Substitutions in a nanobody designed against a Kribbella MarR family regulator

The starting design was a nanobody (VHH) of 116 residues, modelled with its CDR1 and CDR3 loops against a largely helical surface of a MarR family transcriptional regulator from Kribbella. All structures and binding effects described here were computed, and none was measured. Residues are numbered sequentially along each chain, without an antibody numbering scheme.

Target sequence: MFGNLTFALAMVGGSARARVDEVLSEYGIGIRGLGVLAHIAAEPDLSYSALARRSNVTVQTMTASIKTLQNGGFIAPRDPTRAGRAARLLLTPHGARTLAAVDEAVAGMSDTWLSLEAEERGTLAALLGKILRATVERAS

Starting nanobody sequence: QVQLVESGGGLVQPGGRLRLSCAASGFTFDKFAMQWYRQSPGTERELVAAISSRGGKADYGDSVKGRFTISRDNAKTTVYLEMNSLKPEDTATYYCSAGRLFLQYWGRGTQVTVSS

Backbone model:
């Protein structure tokens, strides 16, 4: 094991992130864009500011992300006659198909690239879950 | 506003049964896998049961297999945990959870106490 656990997590996390990015590149979307699609799909009436809070970014950054996703054909306003930050967003059929395809493509990904026994993967998942719950609770 | 509200907990004698419910609102319930977790003071939160978004696949922790059954009703946006043959070691706070990709939502929990 590395002499520093934070550094070890950074190295392993970087490798995991690279594999996720490789999968997402096939669908023309990055991990931040995927996150926005997932939030809109989960809670259809979120405002721009609510989306920004969910994503831990500024409203300015979220507005830019939404514009990119709209230009890519992944999302559209619920009411085409309303514009700007007052608009509520929906996934287009393309956006919904992309999200569903990503769901399937990432299913079981850890089983194919981690060199761990099944029991070890279970233990790791439990420990990561504990870490993630503590992090979310402190941030809220 | 996402809400997961557990109910049905309580005090029960060993060998008894309980049915937990989790009412969900504020999100697209039918796209999320649902889980029940439990935690006793001083222990790690552990997975009890999980059910796929469409209800076709369920998984259970080893200590509850054969005794607990998870199910869901997507029309009522509710997930259930049927608990039979309860033992003192099943005493815990039970949490409902919903997951999809990196999204995870949690309920506030309901207490189950198995004691004579």
């Amino acid at each position: 094991m590395f002499g520093n656990l934070t550094f070890a997590l950074a190295m392993v996390g970087g490798s995991a992130r690279a594999r996720v990015d490789e999968v997402l590149s096939e669908y023309g979307i990055g991990i931040r864009g995927l996150g926005v699609l997932a939030h809109i799909a989960a809670e259809p009436d979120l405002s721009y500011s609510a989306l920004a809070r969910r994503s831990n970014v500024t409203v300015q950054t979220m507005t830019a992300s939404i514009k990119t996703l709209q230009n890519g054909g992944f999302i559209a306003p619920r009411d085409p006659t309303r514009a700007g930050r007052a608009a509520r967003l929906l996934l287009t059929p393309h956006g919904a198909r992309t999200l569903a395809a990503v769901d399937e493509a990432v299913a079981g990904m850890s089983d194919t690239w981690l060199s761990l026994e099944a029991e070890e993967r279970g233990t790791l998942a439990a420990l990561l879950g504990k870490i993630l719950r503590a992090t979310v609770e402190r941030a809220s | 506003q996402v809400q997961l509200v557990e109910s049905g907990g309580g005090l029960v004698q060993p060998g008894g049964r309980l049915r937990l419910s989790c009412a969900a609102s504020g999100f697209t319930f039918d796209k999320f896998a649902m889980q029940w977790y439990r935690q006793s003071p001083g222990t790690e939160r552990e997975l009890v049961a999980a059910i796929s978004s469409r209800g076709g696949k369920a998984d259970y922790g080893d200590s509850v297999k054969g005794r607990f059954t998870i199910s869901r009703d997507n029309a009522k946006t509710t997930v259930y945990l049927e608990m039979n043959s309860l033992k003192p070691e099943d005493t815990a706070t039970y949490y409902c959870s919903a997951g999809r990709l990196f999204l995870q939502y949690w309920g506030r929990g309901t207490q189950v106490t198995v004691s004579s």

In CDR3, R100 lay against target L99 and formed a salt bridge with target D103, which nanobody L101 also touched. Nanobody F102 covered target L34, G35 and A38, nanobody L103 rested on target A38 and H39, and nanobody Y105 hydrogen-bonded to target E43. In CDR1, T28 hydrogen-bonded to the backbone of target A41 and A42 at the end of a helix, while F32 sat against that same A42. In the framework, V2 touched target E43, and R45 lay near the like charge of target R133. Each variant was built from the current lead, initially this design, and compared with it.

F27R+Y105N decreased predicted affinity. In the lead, CDR1 residue F27 only grazed target A42, while Y105 reached target E43. Asparagine may be too short to keep that hydrogen bond, and arginine puts a charge in place of a nonpolar ring. The variant could not be placed reliably on the target, so its own contacts were unknown.

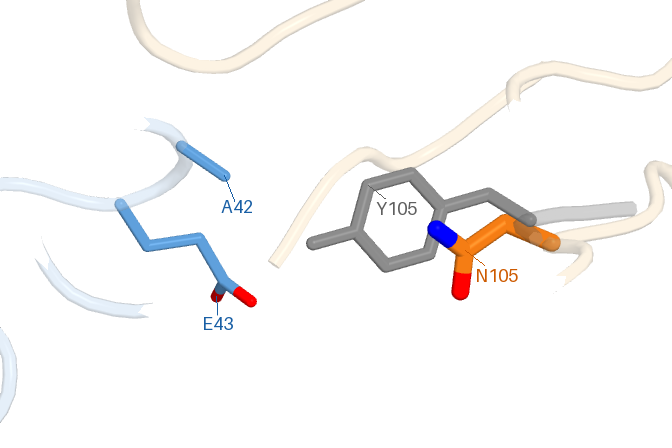
Y105N near target A42 and E43, overlaid on the lead's pose, with the old side chain gray, the new one orange and target residues blue, as in the other close-ups. Here and below, any dashes link polar atoms that lie close in one sampled model; the discussion ignores those that don't recur across predictions.

F27N+L101V also ranked lower and gave no dependable binding pose. It replaced the ring at nanobody position 27 with a small polar group and shortened the CDR3 side chain that lay against target D103. Either change could have been responsible.

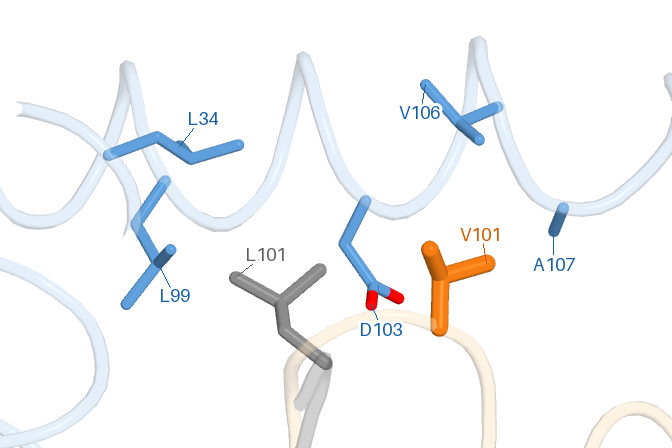
L101V with target L34, L99, D103, V106 and A107.

K57S+Q104A was expected to reduce affinity, and its position on the target was uncertain. Neither K57 in CDR2 nor Q104 in CDR3 had made a lasting contact with the target, so the interface offered no explanation.

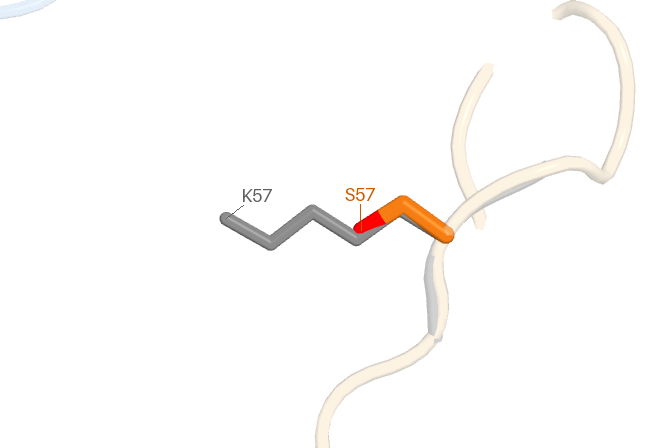
K57S overlaid on the lead's pose, with no target residue close enough to draw.

With T28Y+Y105R, predicted affinity fell and no convincing complex emerged. Both nanobody positions had supplied hydrogen bonds, T28 to the backbone of target A41 and A42, and Y105 to target E43. Arginine can in principle pair with glutamate, but any such benefit did not carry a variant that also put a bulky ring in place of threonine.

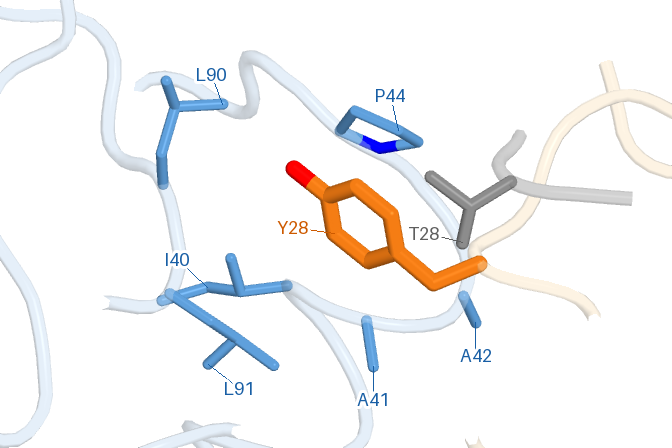
T28Y with target I40, A41, A42, P44, L90 and L91.

The single substitution F32I ranked lower, leaving the binding mode unresolved. Nanobody F32 had rested against target A42. Isoleucine is also hydrophobic, so the result suggested that the size or flat shape of the ring mattered here.

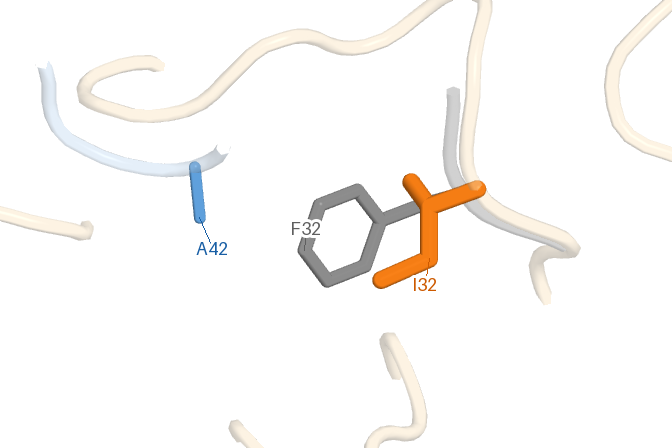
F32I beside target A42, overlaid on the lead's pose.

Predicted affinity decreased for F27W+L101I, which likewise lacked a trustworthy pose. Both substitutions were conservative, enlarging the CDR1 ring that brushed target A42 and moving the branch point of the CDR3 side chain next to target D103. Their effects could not be separated in this variant.

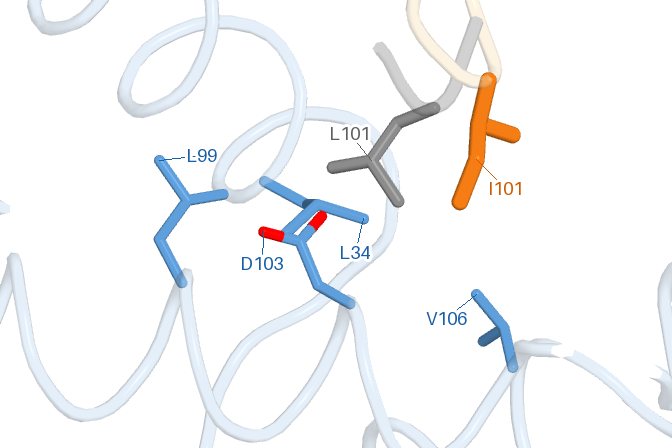
L101I overlaid on the lead's pose, with target L34, L99, D103 and V106.

L101M+Y105V ranked below the lead, and its orientation on the target was unclear. Methionine offered a flexible nonpolar replacement for the leucine against target D103. Valine, however, has no side-chain group able to reproduce the hydrogen bond from nanobody Y105 to target E43, a plausible contributor to the loss.

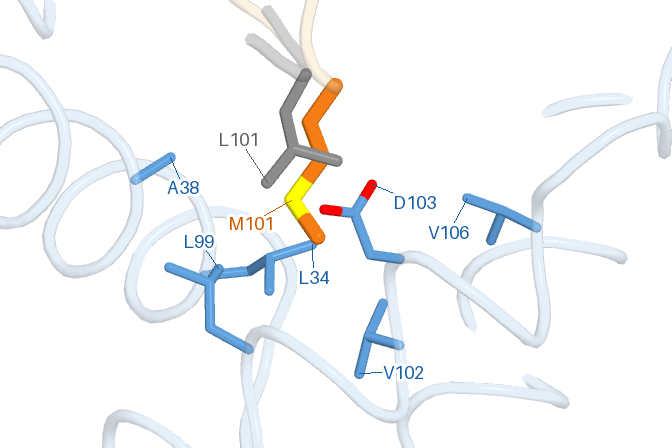
L101M with target L34, A38, L99, V102, D103 and V106.

The CDR1 pair T28S+F32N was expected to reduce affinity and yielded no reliable complex. Serine retains the hydroxyl of threonine but lacks its methyl group, while asparagine removes the ring that covered target A42. Together they may have left too little nonpolar surface against the end of that helix.

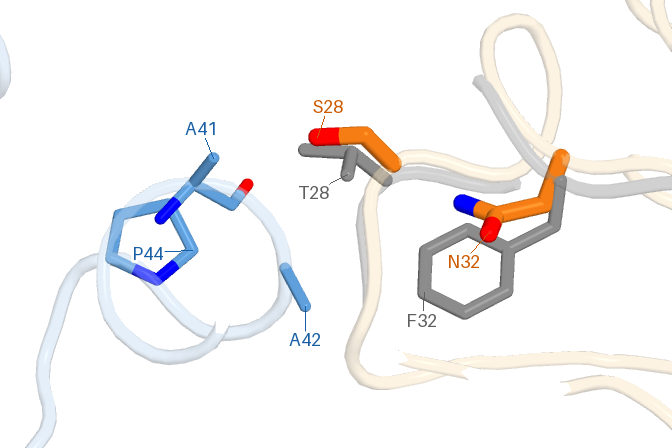
T28S and F32N overlaid on the lead's pose, with target A41, A42 and P44.

T28Q on its own lowered predicted affinity, again without a well-defined pose. Glutamine can form hydrogen bonds, but its polar group lies farther from the main chain. The compact threonine probably suited the close approach to target A41 and A42, which included a hydrogen bond between the two backbones.

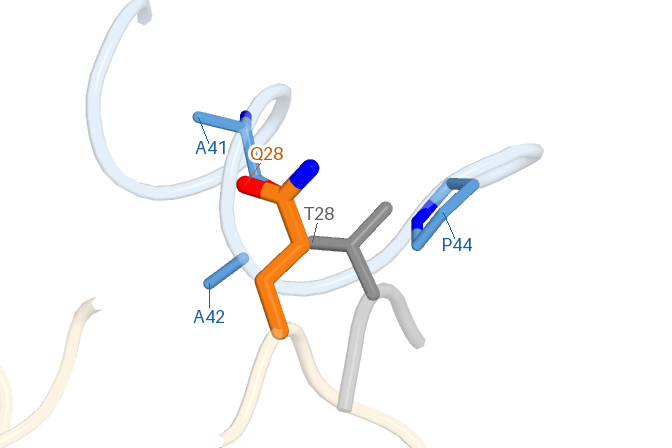
T28Q with target A41, A42 and P44.

L101S+L103N ranked lower and could not be positioned with confidence. The two CDR3 leucines had lain against the target, L101 at D103 and L103 at A38 and H39. Smaller polar side chains would be expected to cover these surfaces less well and to cost more to withdraw from water.

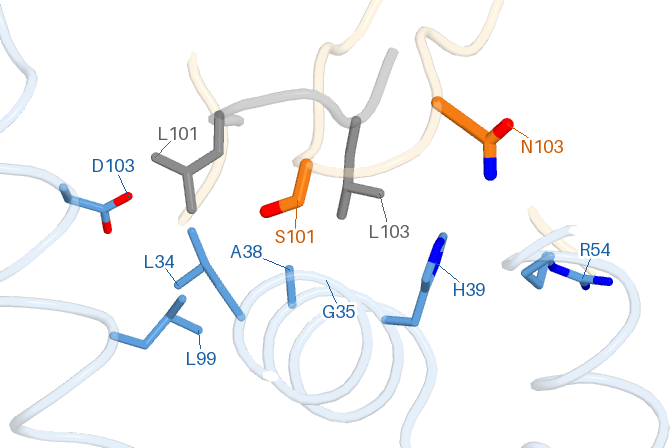
L101S and L103N overlaid on the lead's pose, with target L34, G35, A38, H39, R54, L99 and D103.

For G55D, predicted affinity decreased and the arrangement of the complex was doubtful. This CDR2 glycine had no persistent contact with the target. Aspartate adds charge and restricts the backbone, but the contacts did not account for the result.

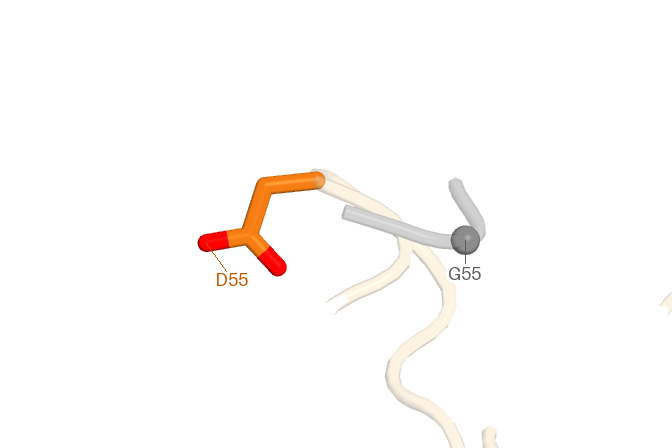
G55D overlaid on the lead's pose, with no target residue within drawing range.

L101I alone ranked lower and produced no secure pose. This showed that the isoleucine tried earlier with F27W was unfavorable by itself. Branching next to the backbone may have fitted poorly against target D103 or altered the shape of CDR3.

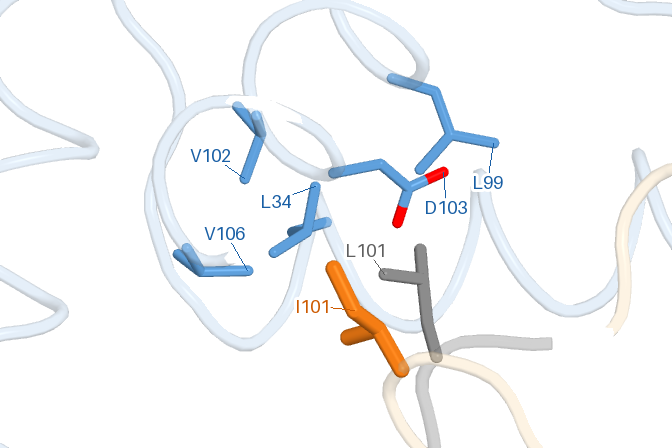
L101I with target L34, L99, V102, D103 and V106.

L101V+Y105R was expected to reduce affinity, and no credible placement was found. It combined two substitutions seen in earlier variants, changing the side chains that contacted target D103 and E43. Neither had been tested singly, so their shares of the loss remained unknown.

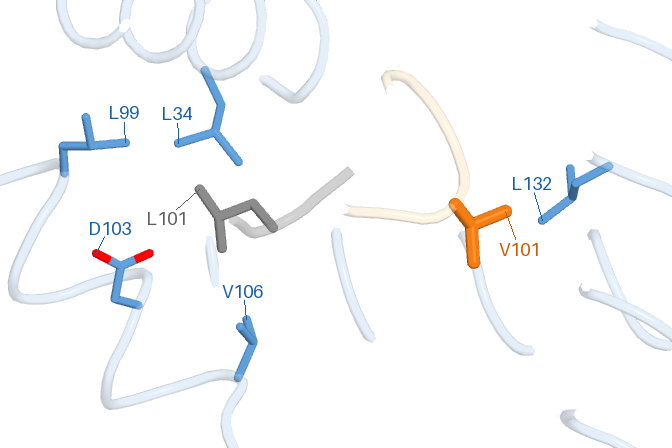
L101V overlaid on the lead's pose, with target L34, L99, D103, V106 and L132.

G55D+R100Y increased predicted affinity and became the current lead. Nanobody D55 stayed clear of the target. At position 100, the salt bridge to target D103 and the packing against target L99 gave way to light tyrosine contacts with target A38, A41, L99 and D103. In CDR1, T28 gained a further hydrogen bond to the backbone of target A42, and K31 settled against target A41. Since G55D alone had ranked lower, the gain pointed to R100Y, which perhaps let CDR1 seat more closely.

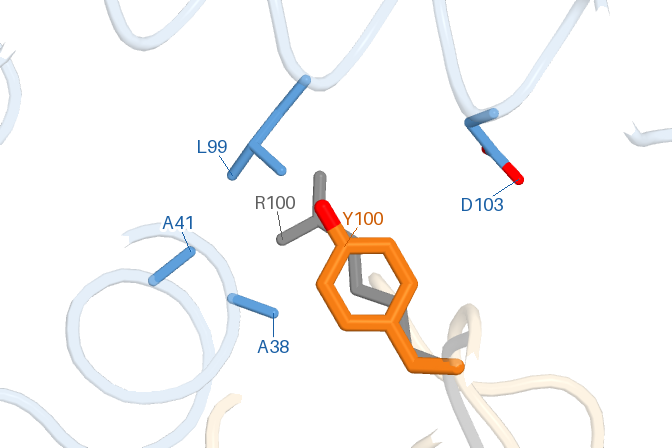
R100Y with target A38, A41, L99 and D103.

L103A+Y105W ranked far below the new lead and had no dependable pose. Alanine removed most of the side chain that had covered target A38 and H39. Tryptophan kept an aromatic ring but lacked the hydroxyl of the tyrosine that had bonded to target E43. Two neighboring contacts were thus probably disturbed at once.

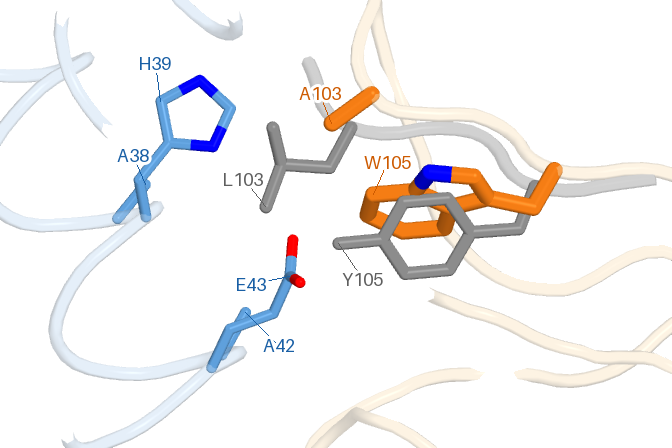
L103A and Y105W overlaid on the lead's pose, with target A38, H39, A42 and E43.

S52R+L101Y was expected to enhance affinity, and both substitutions were carried forward. Position 52 in CDR2 made no consistent target contact as either serine or arginine. Nanobody L101 had by now been touching target L34 and D103. Tyrosine kept both contacts, extended to target A38 and V106, and hydrogen-bonded to D103. A ring tipped with a hydroxyl suits nonpolar residues beside a carboxylate, and none of the earlier replacements at 101 had offered both features. L101Y was therefore the likelier cause, although it was not tested separately.

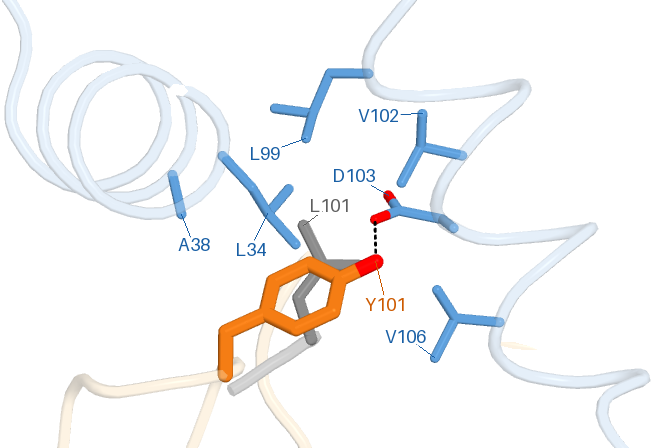
L101Y with target L34, A38, L99, V102, D103 and V106.

Predicted affinity dropped sharply with Y100K+L103V, and the binding mode became uncertain. In the current lead, nanobody Y100 lay against target A38 and D103 and hydrogen-bonded to the latter, while nanobody L103 covered target A38 and H39. Lysine could in principle pair with the aspartate, but losing the ring and shortening the leucine probably left A38 poorly covered.

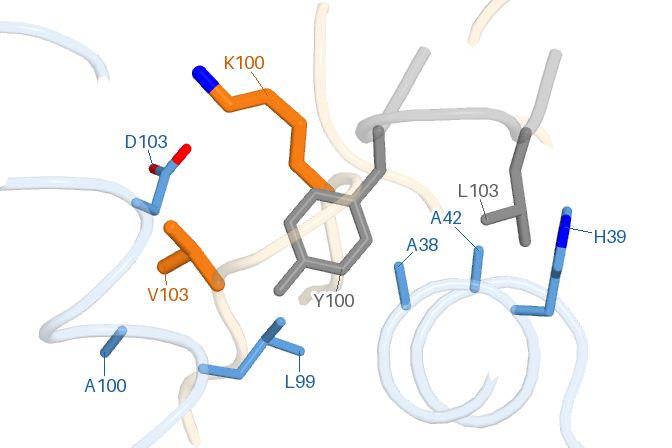
Y100K and L103V with target A38, H39, A42, L99, A100 and D103.

G99E ranked higher and was retained. This CDR3 position made no sustained target contact before or after the substitution, and nanobody Y101 lost its packing against target D103 while keeping the hydrogen bond. The contacts did not explain the gain, though replacing a flexible glycine may have steadied the loop.

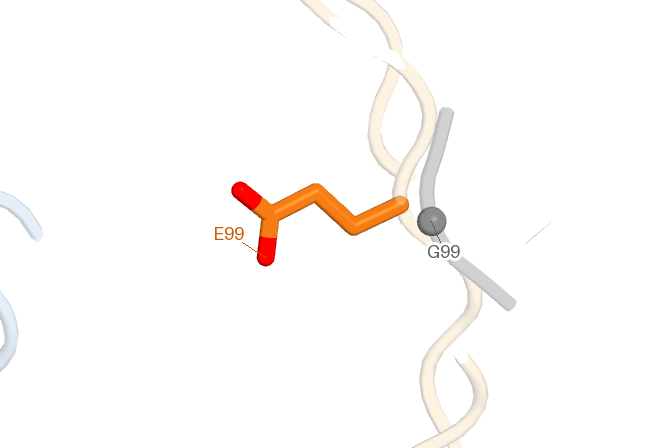
G99E, with no target residue near enough to be shown.

This last variant was the best overall. It carried S52R+G55D+G99E+R100Y+L101Y and ranked far higher than the starting design, with a predicted interface of moderate confidence.

Final nanobody sequence: QVQLVESGGGLVQPGGRLRLSCAASGFTFDKFAMQWYRQSPGTERELVAAIRSRDGKADYGDSVKGRFTISRDNAKTTVYLEMNSLKPEDTATYYCSAEYYFLQYWGRGTQVTVSS

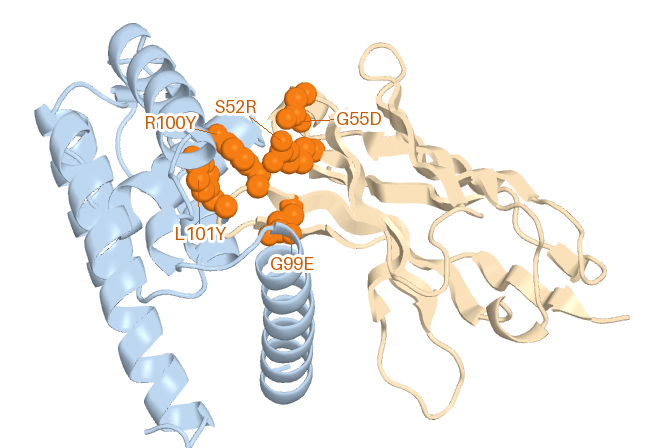
The whole final complex, with the target pale blue, the nanobody pale orange and side chains that differ from the start as orange spheres.

Taken together, the predictions favored a binder that covers the nonpolar patch at target L34, A38 and V106 while offering hydrogen bonds to target D103. Tyrosines at nanobody positions 100 and 101 did both, with Y100 on A38, Y101 on L34 and V106, and each bonded to the aspartate. The original arginine salt bridge was dispensable, although in the final model nanobody K31 paired with D103 and also touched target A41. Nanobody F102, never varied, ended up against target I31.

Around the end of the target helix, the predictions favored keeping a compact threonine at nanobody position 28 for the backbone of A41 and A42, and a phenylalanine at 32 over A42. They also favored leucine at nanobody position 103 against target A38 and H39, and tyrosine at 105 for target E43, though these two were changed only alongside other substitutions.

The changes to avoid on this evidence were longer side chains at nanobody position 28, loss of the ring at 32, isoleucine at 101, and probably smaller residues at 101 or 103. Placing a positive charge opposite an acidic target residue did not by itself ensure a predicted gain. Positions without target contacts also shifted the ranking in both directions, so they should not be assumed to be neutral.